Student: How does a binder grip a site crowded with acidic side chains, which water solvates well, and interspersed with hydrophobic patches? The target is immunity protein 8 of an Actinomycetes polymorphic toxin system.

Target sequence: MPVGVSGYGPAMPKLVVEIHVPLVPAPDVADGEYEYPWILDLDDYVMDLDEETDGAECLDDSEDYDGSYVFFITGSSEEKLLAIASKIAARSGVPAGAFAMVTDDEAEGFGMGRRVELPAR

Starting 66-residue minibinder: SLEEQLQAIIREFQEEFPLLTEAEIRTVAEAKLAYLREPESAANRNRYRRAYRYAKIANKFPRPRQ

Computed backbone of the complex, before any changes:
Amino acid sequence: MPVGVSGYGPAMPKLVVEIHVPLVPAPDVADGEYEYPWILDLDDYVMDLDEETDGAECLDDSEDYDGSYVFFITGSSEEKLLAIASKIAARSGVPAGAFAMVTDDEAEGFGMGRRVELPAR
Amino acid sequence: SLEEQLQAIIREFQEEFPLLTEAEIRTVAEAKLAYLREPESAANRNRYRRAYRYAKIANKFPRPRQ
């Protein structure tokens, strides 16, 4: 804990990777069917992270932002989180143009931080 | 009773998610009730968390022309 604040260790921002996926309707969707089945597929995938990986987890936030649907992952190293984001971008049915923003839990809004094109090299 | 609790949760979610079908509302309501009955259960917590996230997505991006 910094001097003058007792009881707690340093307050370092927690690394968060935002995965931005363009909100593109799936092609050939029949009347009355979901236009974005890939959102549901991706949501299932990210929800499974805390069962499978070294501390990686999906935050409860997920939002549309600036023409994309955004998933938030945390709990692991930048390298691991970007690997997960790259797998998401490569999944069947996911629109082209997905990218990551490397940020933290103290950012004032979405889309802040460092942009990384997906899949990451 | 459990049925009374379920109906109260259903009414709550109908207000929160006005664009969901009755079946979609019942699904998230049943998941919440299961969680409330056994909050220590990781399986019930995960079931409710998933159902609630689905409900948010389905309400935000409803099926067109239905």

Tutor: It must repay the cost of displacing that water. All structures and binding outcomes here are computed, not measured.

Student: Trial 1 mutates the binder with N46->E, Y54->Q and R63->V. N46 grazes target E51, Y54 grazes target Y34 and L40, and R63 lies against target G32 and Y34, hydrogen-bonding to the glycine's backbone. What is the effect?

Tutor: Unfavourable: predicted binding suffers relative to the start. No reliable pose emerges to show why.

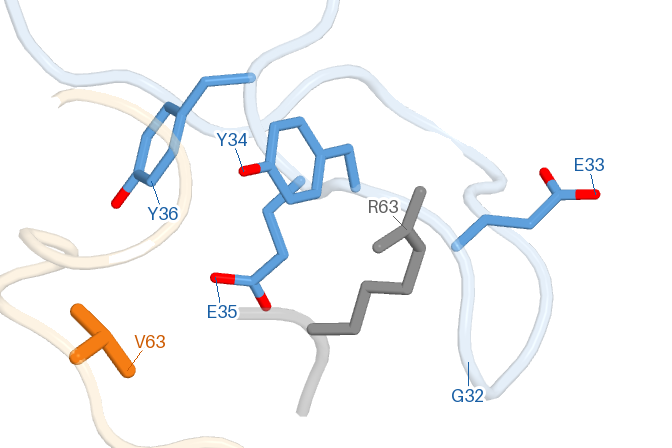
R63->V overlaid on the earlier pose near target G32 and Y34, with the old side chain gray, the new orange and target residues blue. The close-ups each come from a single predicted structure, whose polar contacts are dashed; a bond that most other predictions lack is treated as absent in the text.

Student: Trial 2 tries Y54->I, I57->V and R63->Y. I57 rests on target I39, L40 and D43. Does this outperform the running best?

Tutor: No, it is predicted to underperform. Its placement is uncertain, but valine may underfill that largely hydrophobic patch.

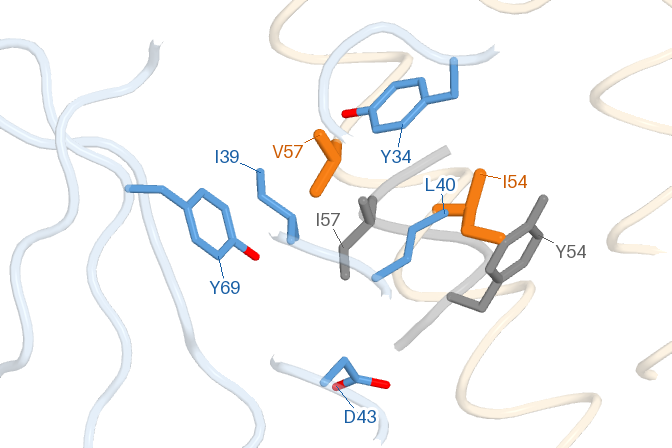
I57->V and Y54->I beside target Y34, I39, L40 and D43.

Student: Trial 3 combines N59->H, K60->A and R63->V. N59 has no stable partner, while K60 forms salt bridges with target E63 and D64. Is the binder likely stickier?

Tutor: No, it is expected to be less sticky. No dependable pose results, though losing lysine's charge pairing could contribute.

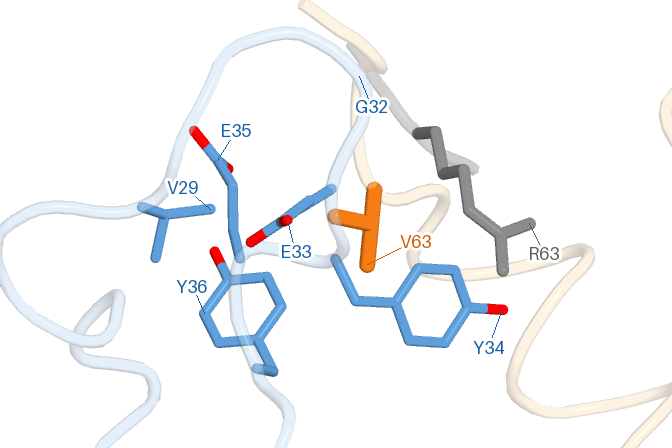
R63->V overlaid on the earlier pose near target G32, E33 and Y34.

Student: Trial 4 makes R49->W and F61->K. R49 touches target M47, hydrogen-bonds to the C58 backbone and pairs with D60. F61 nestles among target L23, Y36, I39 and Y69. Is this likely harmful?

Tutor: Yes, harm is predicted. The geometry is unresolved, but plausibly tryptophan forfeits a salt bridge and lysine suits the hydrophobic pocket poorly.

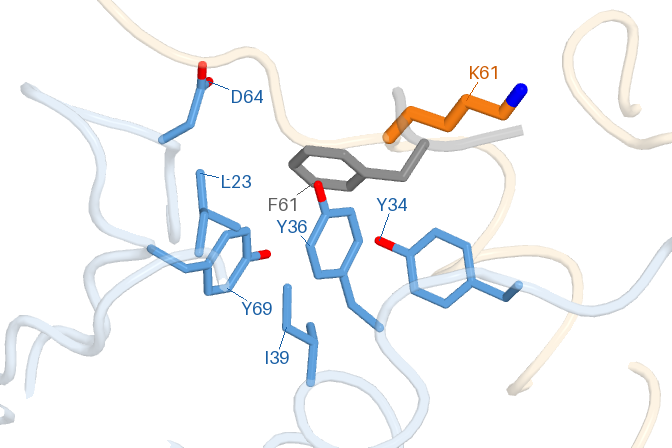
F61->K among target L23, Y36, I39 and Y69.

Student: Trial 5 brings R49->G, K56->E and R63->L. K56 only brushes target D60, the salt-bridge partner of R49. Is affinity intact?

Tutor: Predicted affinity actually increases, making this the running best. G49 and E56 hold no lasting contacts, while L63 lies against target E33 and Y34. Binder E24 and R53 gain hydrogen bonds to target Y34 and S62, respectively. Leucine may suit the tyrosine ring, though its effect isn't isolated.

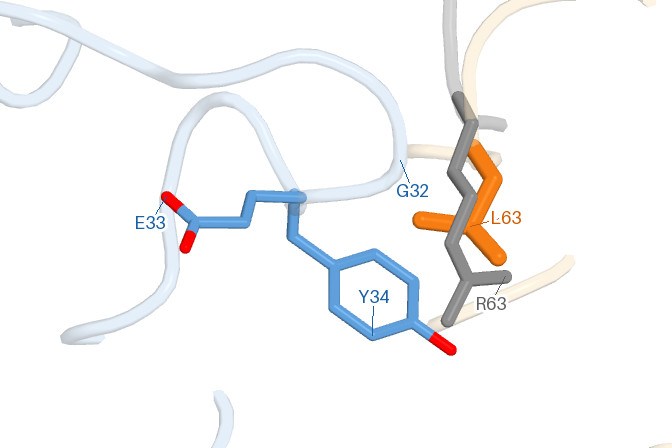
R63->L beside target G32, E33 and Y34.

Student: Trial 6 adds R53->Y and P64->R. R53 pairs with target D43 and D60, touches M47 and hydrogen-bonds to S62. P64 skims target E33. What happens to binding?

Tutor: Modelled binding is impaired. Y53 keeps those neighbours without the salt bridges, R64 hydrogen-bonds to the target backbone at V29, G32 and E33, and binder I57 loses target I39. The lost charge may outweigh the added bonds.

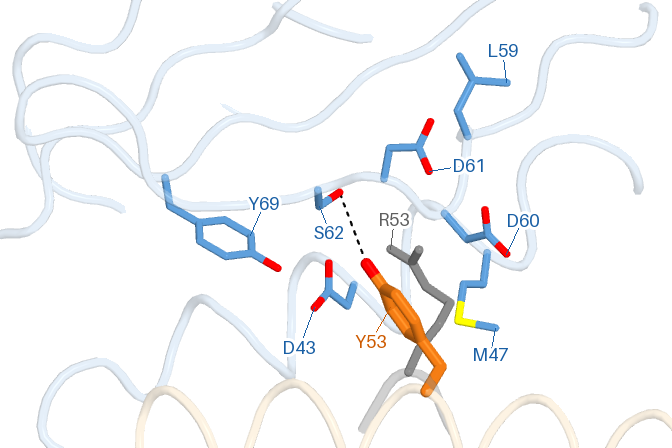
R53->Y among target D43, M47, D60 and S62.

Student: Trial 7 changes that same arginine, with R53->K and P62->L. P62 lightly touches target Y34. How would you characterise the effect?

Tutor: Very unfavourable: predicted binding suffers greatly, with no trustworthy pose. Perhaps charge alone cannot replace arginine's broad hydrogen-bonding group, although losing proline could also matter.

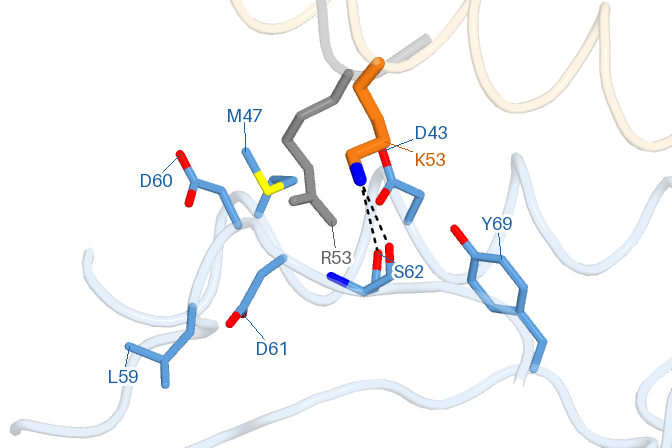
R53->K near target D43, M47, L59 and D60.

Student: Trial 8 pairs E40->R with L63->V. E40 has no regular target contact, and L63 leans on target E33 and Y34. Does it beat the running best?

Tutor: No, it is predicted to fall far short. No pose is convincing, but shorter, beta-branched valine may fit that surface poorly.

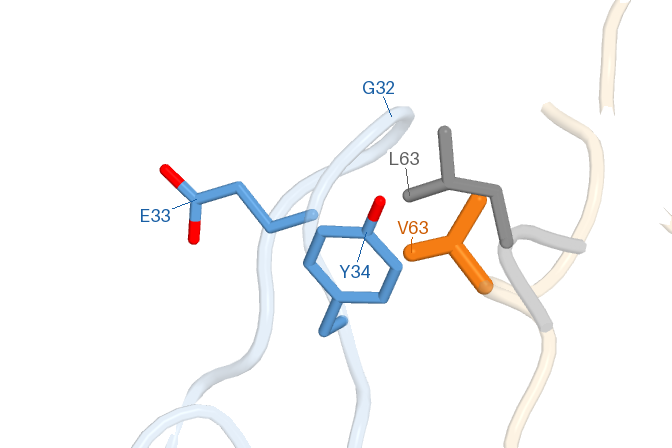
L63->V overlaid on the earlier pose beside target G32, E33 and Y34.

Student: Trial 9 uses G49->R, A58->L and L63->P. G49 lacks a partner, while A58 and L63 touch target Y34. Is it likely stickier?

Tutor: No, it is expected to be far less sticky. Its position is unsettled; proline might distort the binder's loop.

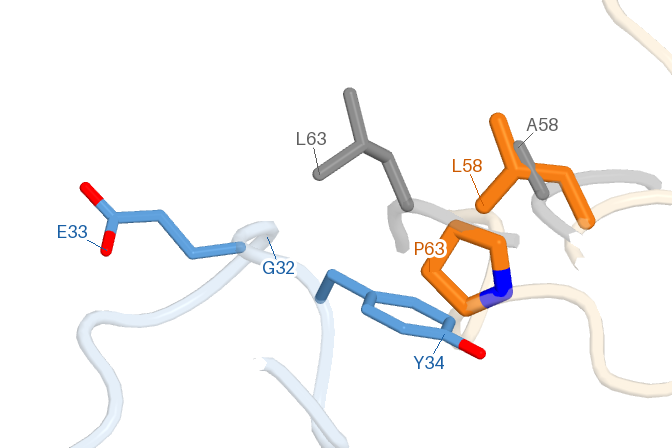
L63->P and A58->L near target G32, E33 and Y34.

Student: Trial 10 makes R50->Y, R53->F and F61->N. R50 pairs with target D44 and D48, R53 with target D43 and D60, and F61 fills its pocket. Is harm likely?

Tutor: Yes, severe harm is predicted. No clear pose emerges, but losing both charge pairing and hydrophobic packing is a plausible cause.

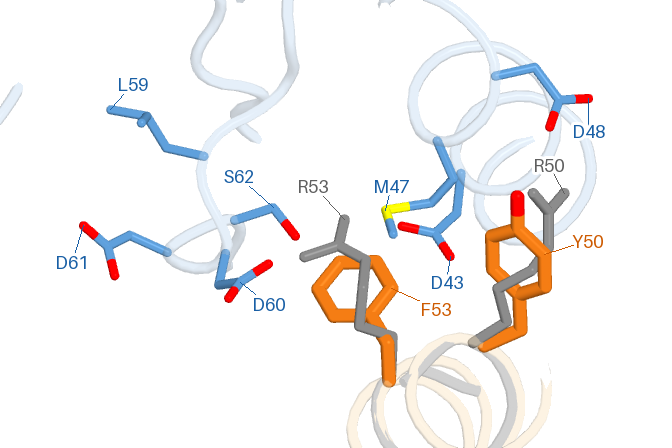
R53->F and R50->Y overlaid on the earlier pose near target D43, M47, D48 and D60.

Student: Trial 11 tries Y54->R and K60->A. Y54 now hydrogen-bonds to target Y34 and rests on L40, while K60 pairs with target D64. Does affinity hold?

Tutor: No, computed affinity drops sharply. Without a reliable pose, either lost interaction could be responsible.

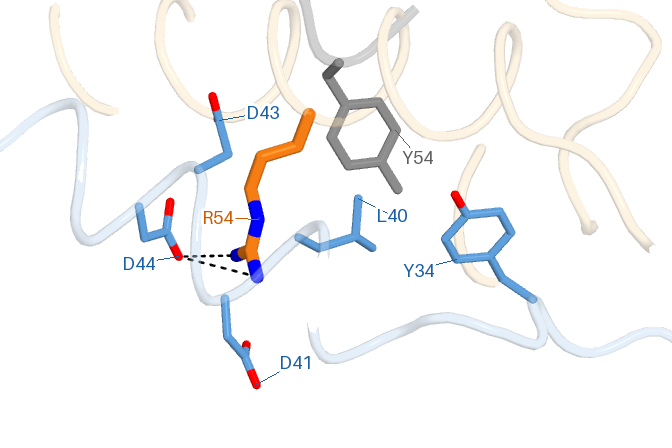
Y54->R near target Y34, L40 and D44.

Student: Trial 12 combines Y35->F, Y54->R and L63->V. Y35 makes no consistent target contact, while Y54 and L63 both meet target Y34. What does this do?

Tutor: It greatly impairs predicted binding and leaves the pose uncertain. Valine at 63 again accompanies a loss, making it a suspect, though never tested alone.

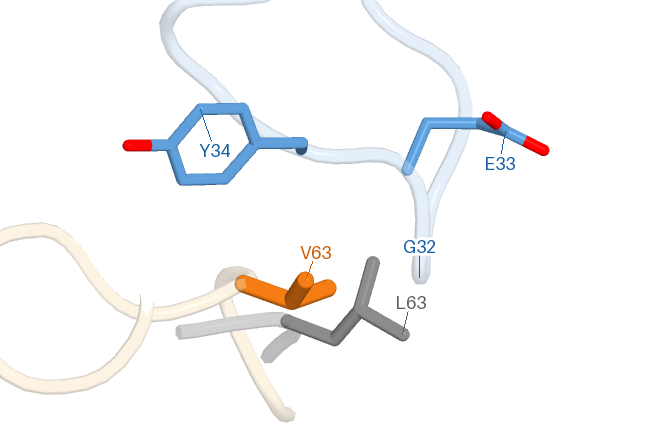
L63->V beside target G32, E33 and Y34.

Student: Trial 13 brings G49->R, E56->K and A58->L. Of these, only A58 steadily touches the target, at Y34. What is the effect?

Tutor: Favourable: predicted binding improves, giving a new running best. R49 regains target M47, C58 and D60, K56 pairs with target E63, and L58 meets target L40. Restored positive charge probably suits the acidic surface. Trial 9 shares G49->R and A58->L, so its loss may reflect its proline, its retained E56, or both.

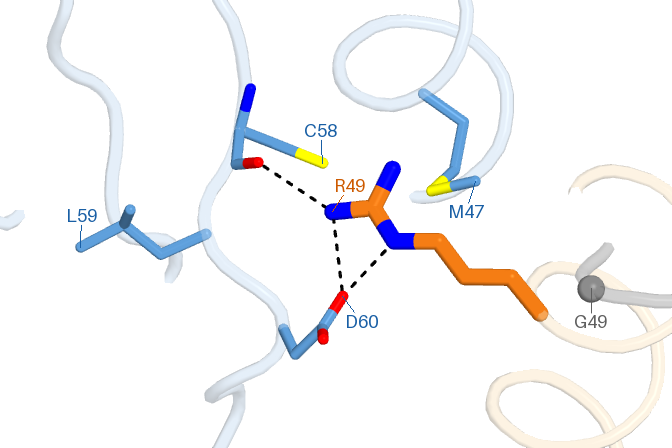
G49->R beside target M47, C58, L59 and D60.

Student: Trial 14 makes Y54->R and L58->A. Both old residues rest on target L40. Does this outperform the running best?

Tutor: Yes, it is predicted to, and it is carried forward. R54 keeps target L40 and adds a salt bridge to D44, while A58 returns to target Y34. Arginine seems to supply both packing and charge. Its losses in trials 11 and 12 may therefore stem from the accompanying mutations or the different background.

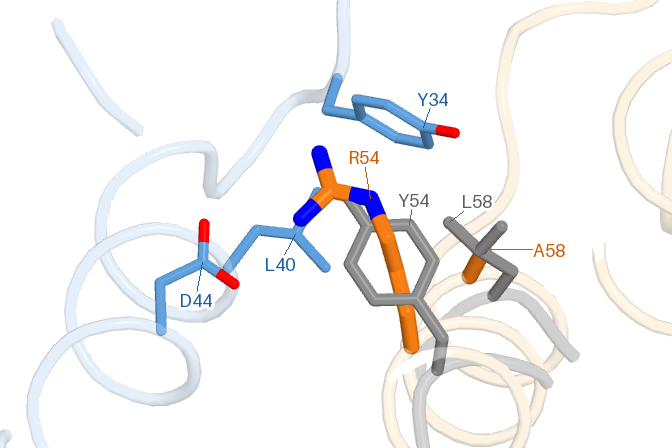
Y54->R and L58->A beside target Y34, L40 and D44.

Student: Trial 15 tries R53->K and I57->V. R53 now pairs with target D43 and hydrogen-bonds to the L59 and D60 backbone. I57 covers target I39, L40 and D43. Is it likely stickier?

Tutor: No, it is predicted to be much less sticky. No firm pose results, but even these conservative swaps may sacrifice reach and fit.

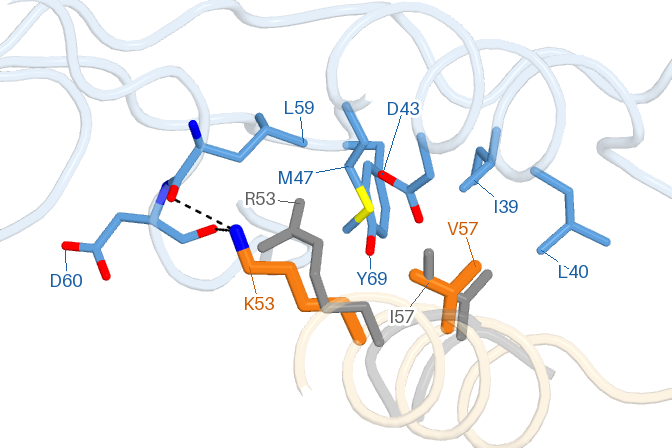
R53->K and I57->V near target I39, L40, D43 and D60.

Student: Trial 16 changes those same residues and R50, which pairs with target D44, D48 and E51. Are R50->N, R53->W and I57->L likely harmful?

Tutor: Yes, the predicted harm is large. The pose is doubtful; lost salt bridges are a likely cause, and leucine's share is unknown.

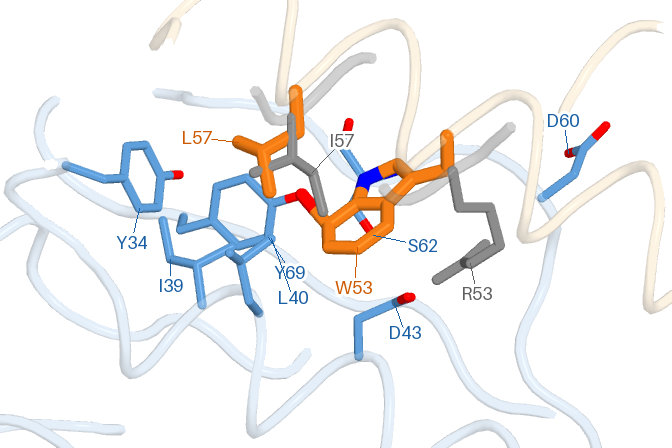
R53->W and I57->L near target I39, L40, D43 and D60.

Student: Which design is best overall?

Tutor: That of trial 14, predicted to bind far better than the start. Its only net mutations are Y54->R and R63->L.

Final sequence: SLEEQLQAIIREFQEEFPLLTEAEIRTVAEAKLAYLREPESAANRNRYRRAYRRAKIANKFPLPRQ

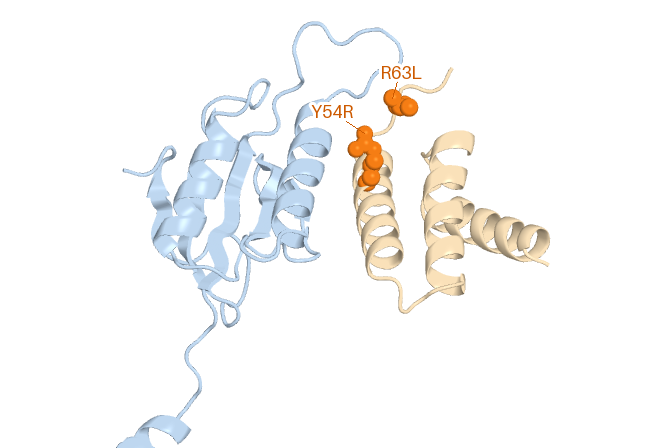
The final complex, with the target pale blue, the binder pale orange, and Y54->R and R63->L as orange spheres.

Student: What does this target want from a binder?

Tutor: The predictions favor a positive face on the binder's third helix: R49 for target D50 and D60, R50 for target D44, D48 and E51, R53 for target D43 and nearby backbone, R54 for target D44, and K60 for target D64. They also favor fitted hydrophobic side chains: binder I57 over target I39 and L40, binder F61 in the tyrosine-lined pocket, and binder L63 against target Y34.

They disfavor replacing binder R53, even with lysine, removing charge at 50 or 60, reshaping 57, making 61 polar, or putting valine, tyrosine or proline at 63. Because the mutations come in groups, each individual preference remains an inference.